# Nanobody design against YoeB

The target is the putative mRNA interferase YoeB from Bacteroidota.

Target sequence: MGRYSVTVTDKAKKDLSYLHKSGGKSLLKRIERIFEELGENPYSGIGKPEQLKNNLAGLWSRRIDKKHRLVYQIIEQTVTVVVIAARGHYDDK

Starting nanobody, numbered sequentially: EVQLVESGGGLVQPGGSLRLSCAASGFTSDLLFMSWVRQAPGKGLEWIGRIFYFGGPKYNPSLKSLVTISRDNSKNTLYLQMNSLRAEDTATYYCAKDIVGGGGSGSLRYLDYWGQGTTVTVSS

The two are predicted to dock like this:
Amino acid sequence: MGRYSVTVTDKAKKDLSYLHKSGGKSLLKRIERIFEELGENPYSGIGKPEQLKNNLAGLWSRRIDKKHRLVYQIIEQTVTVVVIAARGHYDDK
Amino acid sequence: EVQLVESGGGLVQPGGSLRLSCAASGFTSDLLFMSWVRQAPGKGLEWIGRIFYFGGPKYNPSLKSLVTISRDNSKNTLYLQMNSLRAEDTATYYCAKDIVGGGGSGSLRYLDYWGQGTTVTVSS
């Protein structure tokens, strides 16, 4: 079925641009594959897609690597995935 | 809405090189994957390759040695560098938004928001 429009927030753009500058080839290829999957089928794919709970309910997460995850929202009304952030806690100084 | 404008086409000698540009304007946050496609006179559309905003290009295997795709995100501009051009490379060249990134498959059905094209003629 795939055909989701994928867009990024300003925060996600900053996060991903940082990773693009500082990340190795394998990280960048994994990010690219995740974005392809988000456009095709945002509910399944690499990085253990899972819905977030509590104050982040309604959002989804995929692991990019050991330290980073991609946070996104799936909006079925407009068939759109909005990528909100791509960050980890410990090494984003 | 997004507007895409290709430029840099023209007449070039066999063996020559040419760099095409695709300037994007408007709401550009949707331009994560961008593709180059060409159409030779009397022929169907041929996908050349695509590039991810946060990554590198993927190419049609049959054209990989002839082209280089790059982008300058600060200028919202996509480039197609072509080298060692032959008469068979004569075509109209288009850029387009690639909704699903194509996965390197060359599928054209997911290309949205096409530019008007720029014509390249390779002739002695």
């Amino acid at each position: 079925m795939g055909r989701y429009s994928v867009t990024v927030t300003d925060k996600a753009k900053k996060d991903l641009s940082y990773l693009h500058k500082s990340g190795g080839k394998s990280l960048l290829k994994r990010i690219e594959r995740i974005f392809e999957e988000l456009g095709e089928n945002p509910y399944s794919g690499i990085g253990k897609p899972e819905q977030l709970k509590n104050n982040l309910a309604g959002l989804w997460s995929r692991r990019i690597d050991k330290k980073h995850r991609l946070v996104y929202q799936i909006i079925e009304q407009t068939v759109t995935v909005v990528v909100i952030a791509a960050r980890g806690h410990y090494d984003d100084k | 809405e997004v507007q895409l404008v290709e430029s840099g086409g023209g007449l070039v000698q066999p063996g020559g090189s040419l760099r095409l540009s695709c300037a994007a304007s408007g709401f550009t946050s949707d331009l994560l994957f961008m593709s180059w496609v060409r159409q030779a006179p009397g022929k169907g559309l041929e996908w050349i390759g695509r590039i991810f905003y946060f990554g590198g290009p993927k190419y049609n295997p049959s054209l990989k040695s002839l082209v280089t795709i790059s982008r300058d995100n600060s200028k919202n501009t996509l480039y197609l560098q072509m080298n060692s051009l032959r008469a068979e490379d004569t075509a109209t060249y288009y850029c387009a938004k690639d909704i699903v990134g194509g996965g390197g498959s060359g599928s054209l059905r997911y290309l949205d928001y096409w530019g008007q094209g720029t014509t390249v003629t390779v002739s002695s």

All complexes here are computer models, and the binding outcomes drawn from them are predicted, not measured.

## S29->T + V100->Y

The starting design is the first reference. Its S29, in CDR1, hydrogen-bonds to target T7, and V100, in CDR3, rests on target G39. With both changed, predicted affinity is roughly preserved, and the reference stays. Y100 adds target R3 and E40, and binder D30 pairs with target K13, but T29 meets T7 without the hydrogen bond. Gains and losses may cancel.

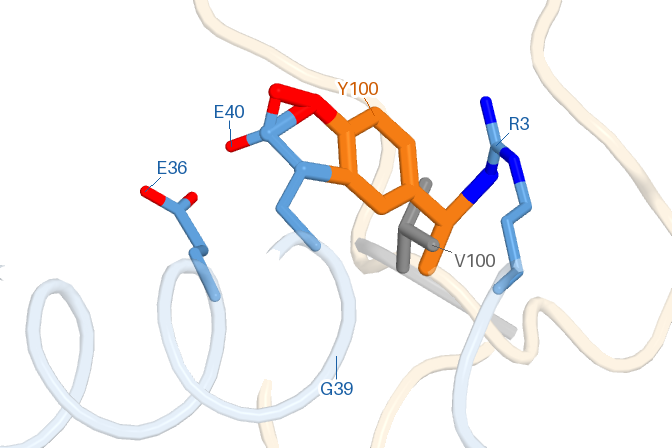
V100->Y, with the old side chain gray, the new one orange, and target R3, E36, G39 and E40 blue. Here and below, any dashes link polar atoms that lie close in one sampled model; the discussion ignores those that don't recur across predictions.

## S29->M + F33->K + Y110->W

S29 bonds to target T7, F33 in CDR1 lies against target E32, F35 and E36, and Y110 in CDR3 meets target R3. Set against the reference, the mutant's computed affinity comes out far behind. No reliable binding geometry emerges. Losing the F33 ring may matter, but that change is not isolated.

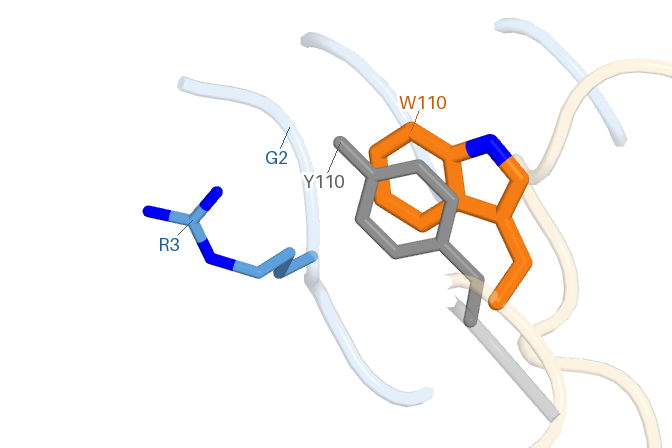
Y110->W near target G2 and R3, overlaid on the earlier design's pose.

## L32->I + F54->M

L32 in CDR1 contacts target V6, V8 and F35, while F54 in CDR2 lies along helical target residues K13, L16 and S17. The modelled interface is plausibly as stable as before, and neither change is kept. I32 gives up V8; M54 contacts target L16, H20 and I31, with a backbone hydrogen bond to H20. Both sites seem to tolerate another hydrophobic shape.

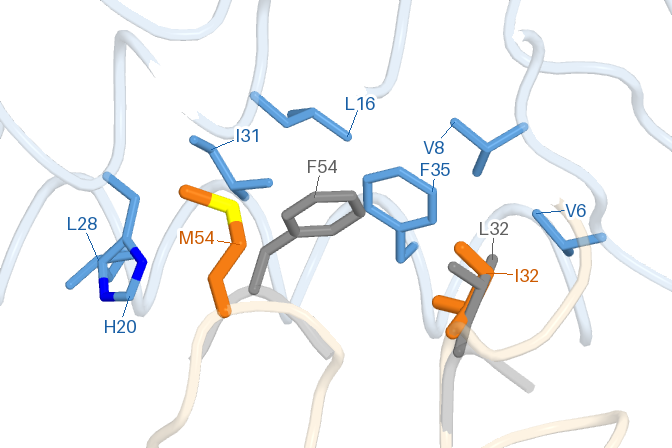
L32->I + F54->M among target V6, V8, L16, H20, I31 and F35.

## F52->H + Y53->E

In CDR2, F52 sits against target I31, E32 and F35, and Y53 grazes target K13 and H20. This mutant is expected to bind far less avidly than the reference. It cannot be placed with confidence. A polar ring probably suits I31 and F35 poorly, and the added acid may contribute.

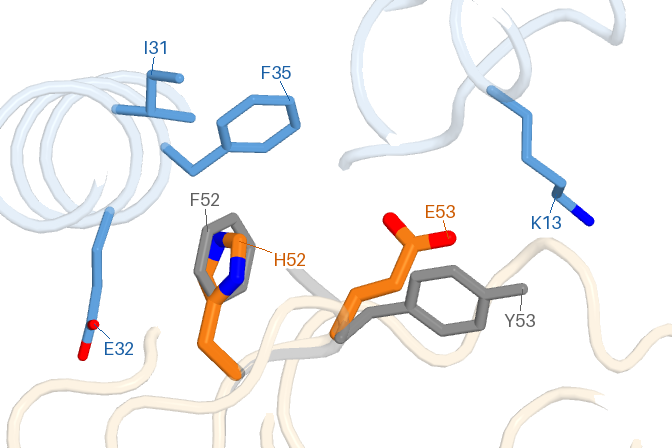
F52->H + Y53->E near target K13, I31, E32 and F35, overlaid on the earlier pose.

## L32->I + G55->L + V100->L

L32 touches target V6, V8 and F35, G55 in CDR2 skirts target H20 and E32, and V100 meets target G39. In silico, affinity declines relative to the reference. I32 drops V6, L55 reaches target L28 and K29, and L100 adds target E40. Binder K58 loses its salt bridge to target E36, perhaps because bulk at 55 shifts CDR2.

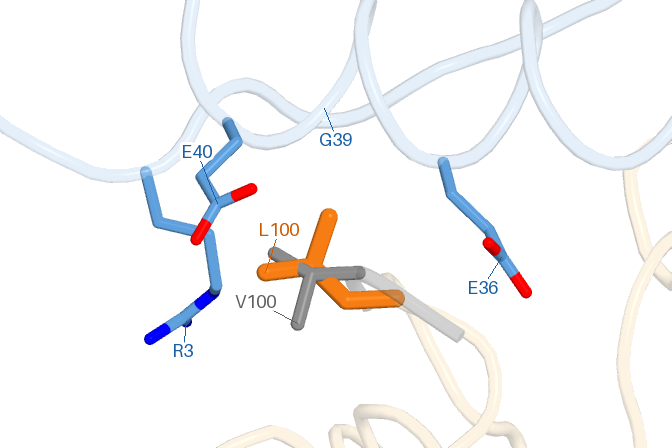
V100->L beside target R3, E36, G39 and E40.

## D30->L + L32->I + S107->A

D30 in CDR1 only brushes target V6 and T7, L32 contacts target V6, V8 and F35, and S107 in CDR3 has no lasting partner. The predicted affinity exceeds that of the reference, which this mutant replaces. L30 settles against target V8 and K13, I32 touches V6, T7 and F35, and A107 remains unengaged. Leucine covering valine and the lysine's hydrocarbon stem is a plausible cause, though untested alone.

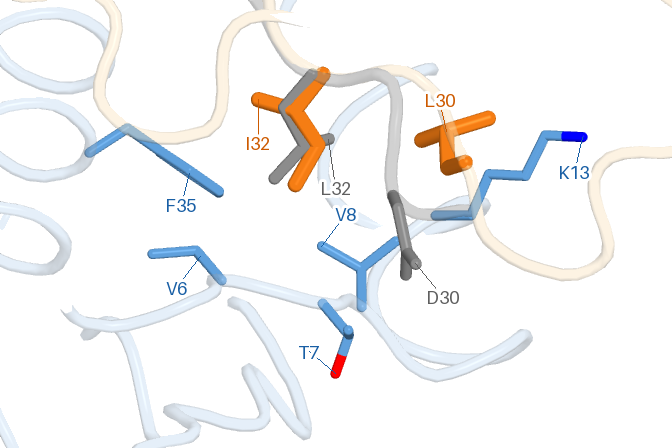
D30->L + L32->I with target V6, T7, V8, K13 and F35.

## F33->I + R109->L

F33 now leans on target F35, and R109 in CDR3 grazes target M1. Where these changes are made, predicted affinity falls steeply. The model finds no dependable pose. As with F33->K, the aromatic ring may be missed, although other changes accompany both replacements.

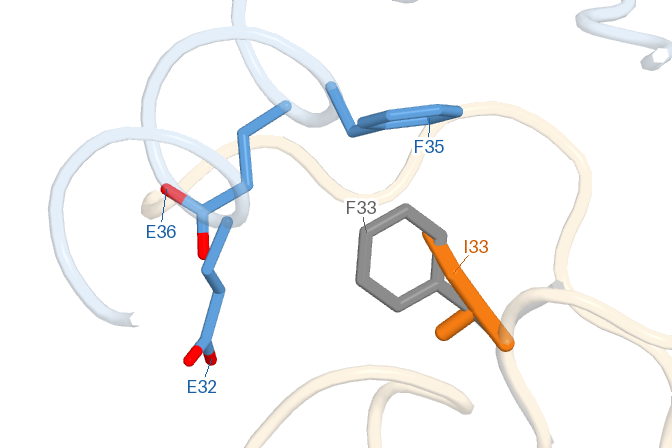
F33->I near target E32, F35 and E36, overlaid on the earlier pose.

## S29->D + Y110->D

S29 lightly touches target T7, while Y110 rests on target G2 and hydrogen-bonds to its backbone. The mutant's computed affinity comes out ahead, making it the reference. D29 sits against T7, D110 forms a salt bridge with target R3, and binder V100 also reaches R3. Charge pairing likely helps, and D29 may share the credit.

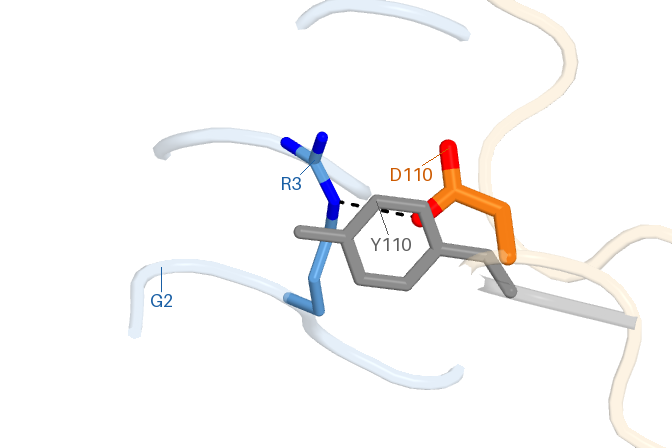
Y110->D beside target G2 and R3.

## Y53->V + I99->E

Y53 lies against target K13, and I99 in CDR3 brushes target Y4. After these changes, the modelled interface is plausibly much less stable. V53 disengages, and E99 only skims target Y4, S5 and V6. Binder F54 trades target S17 for H20, and binder R50 loses packing against target E32. Valine may be too short to reach K13, while the new acid gains no salt bridge.

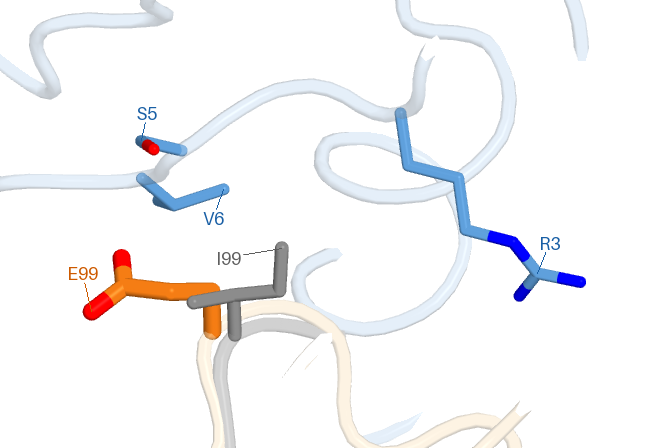
I99->E near target R3, S5 and V6.

## D29->E + I32->E + D110->T

D29 meets target T7, I32 contacts target V6, T7 and F35, and D110 pairs with target R3. The mutant is predicted to bind much less avidly than the reference. No convincing complex forms. Putting a charge on a hydrophobic patch and removing a salt bridge could each be costly.

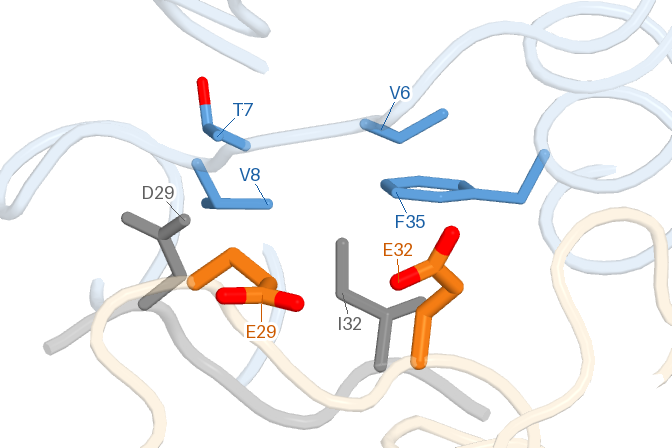
D29->E + I32->E with target V6, T7, V8 and F35.

## I32->L + G101->E + G102->Q

I32 touches target V6, T7 and F35, and both CDR3 glycines skirt target E36. In silico, affinity declines sharply relative to the reference. L32 exchanges T7 for target V8, E101 and Q102 graze target E40, and binder V100 and D110 lose packing on target R3. Since leucine seems tolerated earlier, lost loop flexibility or an acid near E40 is the likelier cause.

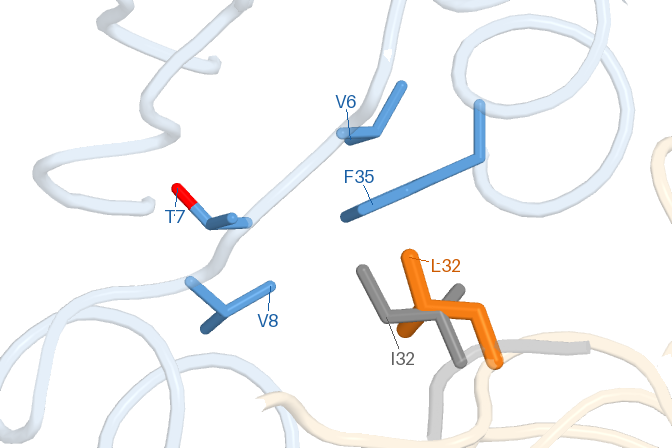
I32->L against target V6, T7, V8 and F35.

## I99->P + D110->Y

I99 scarcely reaches target Y4, and D110 pairs with target R3. The expected affinity with these changes trails that of the reference. P99 skims target Y4 and V6, while Y110 touches R3 without a salt bridge. This supports a role for the charge pair, though proline could also distort the loop.

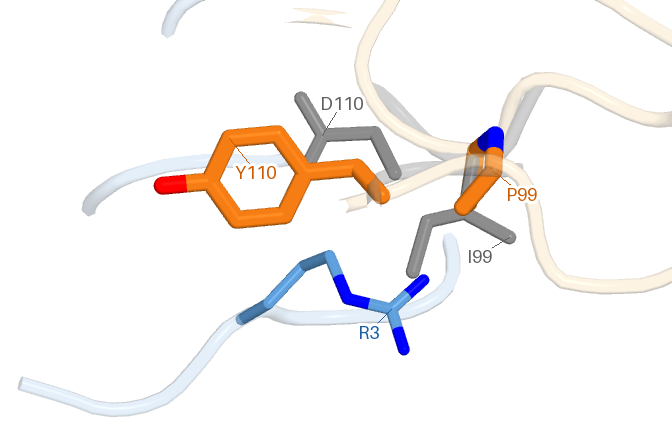
I99->P + D110->Y around target R3.

## V100->I + G101->S + G102->N

V100 contacts target R3, G39 and E40, and the glycines brush target E36. Where these changes are made, predicted affinity drops. I100 retains only G39, S101 has no stable partner, and N102 grazes R3 and E40. The original valine and glycines may let the loop fit more closely.

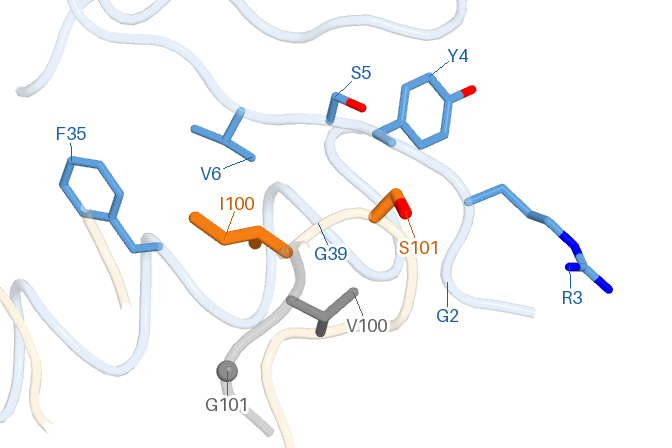
V100->I + G101->S near target R3, V6, F35 and G39.

## D29->T + G55->N

D29 rests on target T7, and G55 just reaches target H20. Set against the reference, computed affinity comes out far behind. N55 contacts target L28 and hydrogen-bonds to target E32, but T29 loosens from T7, and binder F54 and D110 lose packing on target S17 and R3, respectively. The new contacts may come at the expense of established ones.

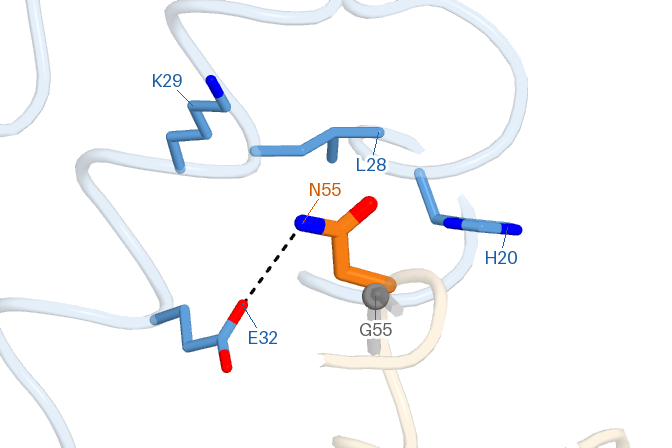
G55->N among target H20, L28, K29 and E32.

## D29->T + G56->Y

D29 contacts target T7, and G56 in CDR2 skims target E32. The modelled interface is plausibly far less stable after these changes. T29 keeps T7 and Y56 reaches target L28, while binder D110 again loses packing on target R3. The contacts hardly explain so large a drop; losing either the aspartate or the glycine could be responsible.

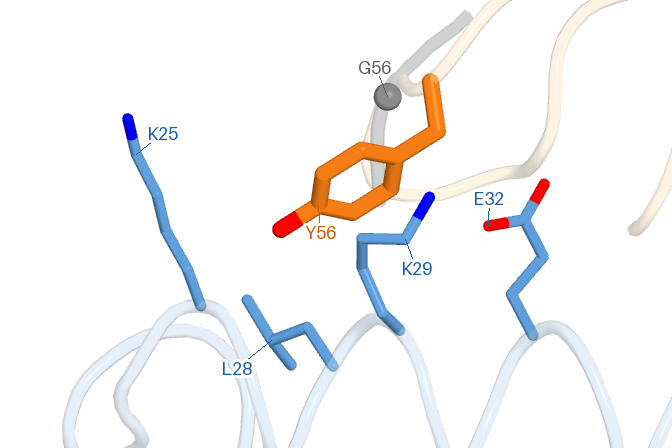
G56->Y beside target K25, L28, K29 and E32.

## Y53->I + G102->P

Y53 leans on target K13, and G102 grazes target E36. This mutant is expected to bind far less avidly than the reference. Neither new residue holds a contact, binder R50 loses its salt bridge and packing with target E32, and binder F54 again trades target S17 for H20. The resemblance to Y53->V suggests that tyrosine helps position CDR2, though proline may also hurt.

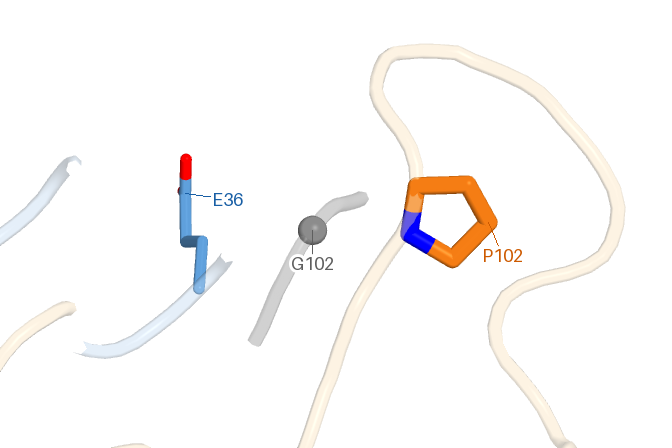
G102->P near target E36.

## D98->S + G103->S

Neither of these CDR3 residues contacts the target consistently. In silico, affinity improves over the reference, and both changes are kept. The serines also stay unengaged, but binder F33, I99 and V100 gain target E32, R3 and V6, respectively. Binder D29, F33 and R50 lose packing on target T7, F35 and E32, respectively. An indirect effect on loop shape is possible, but the contacts do not settle it.

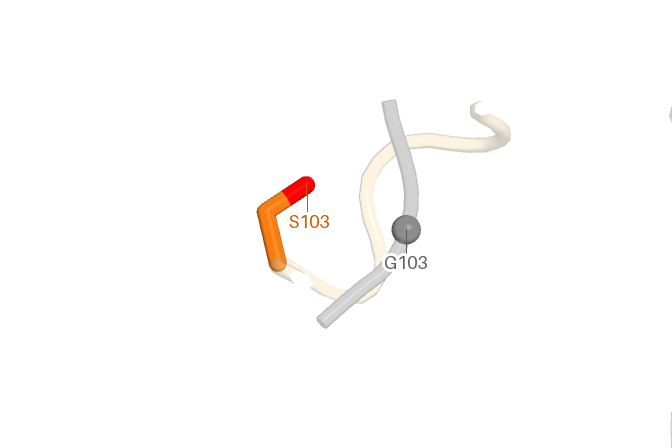
G103->S, with no target residue close enough to draw.

## The final design and what YoeB favors

The best design carries S29->D + D30->L + L32->I + D98->S + G103->S + S107->A + Y110->D. It is predicted to bind far better than the start, with a confidently modelled interface.

Final sequence: EVQLVESGGGLVQPGGSLRLSCAASGFTDLLIFMSWVRQAPGKGLEWIGRIFYFGGPKYNPSLKSLVTISRDNSKNTLYLQMNSLRAEDTATYYCAKSIVGGSGSGALRDLDYWGQGTTVTVSS

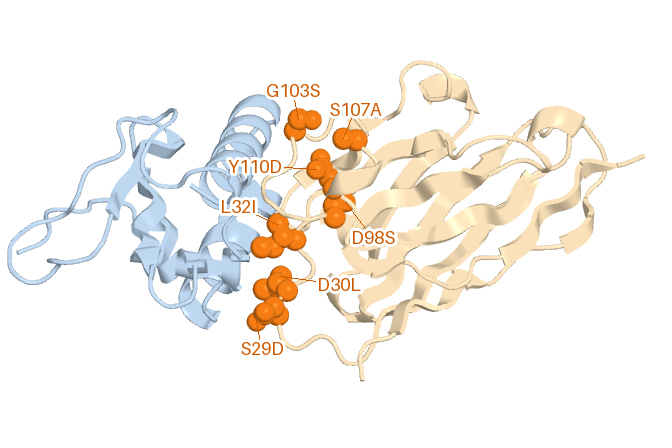
The final complex, with the target pale blue, the binder pale orange and side chains that differ from the start as orange spheres.

The predictions favor a hydrophobic center. Aliphatic binder residues L30 and I32 cover target V6, V8, K13 and F35, and a compact V100 meets target V6, F35 and G39. Binder rings F33 and F52 lie on the target helix spanning I31 to E36. Binder F54 covers target K13, L16 and S17, and methionine also appears acceptable at that position.

Around this center, they favor complementary charges: binder R50 with target E32 and E36, binder K58 with E36, and binder D110 with target R3. That arginine also touches binder I99 and lies near the like charge of binder R109, whose replacement is never tested alone.

The predictions disfavor mutants that put a charge at binder position 32, replace the aromatics at 33, 52 or 53, give up the aspartates at 29 or 110, or enlarge the glycines at 55, 56, 101 or 102. Each of these cautions rests on combined changes, so the share of any single position remains uncertain.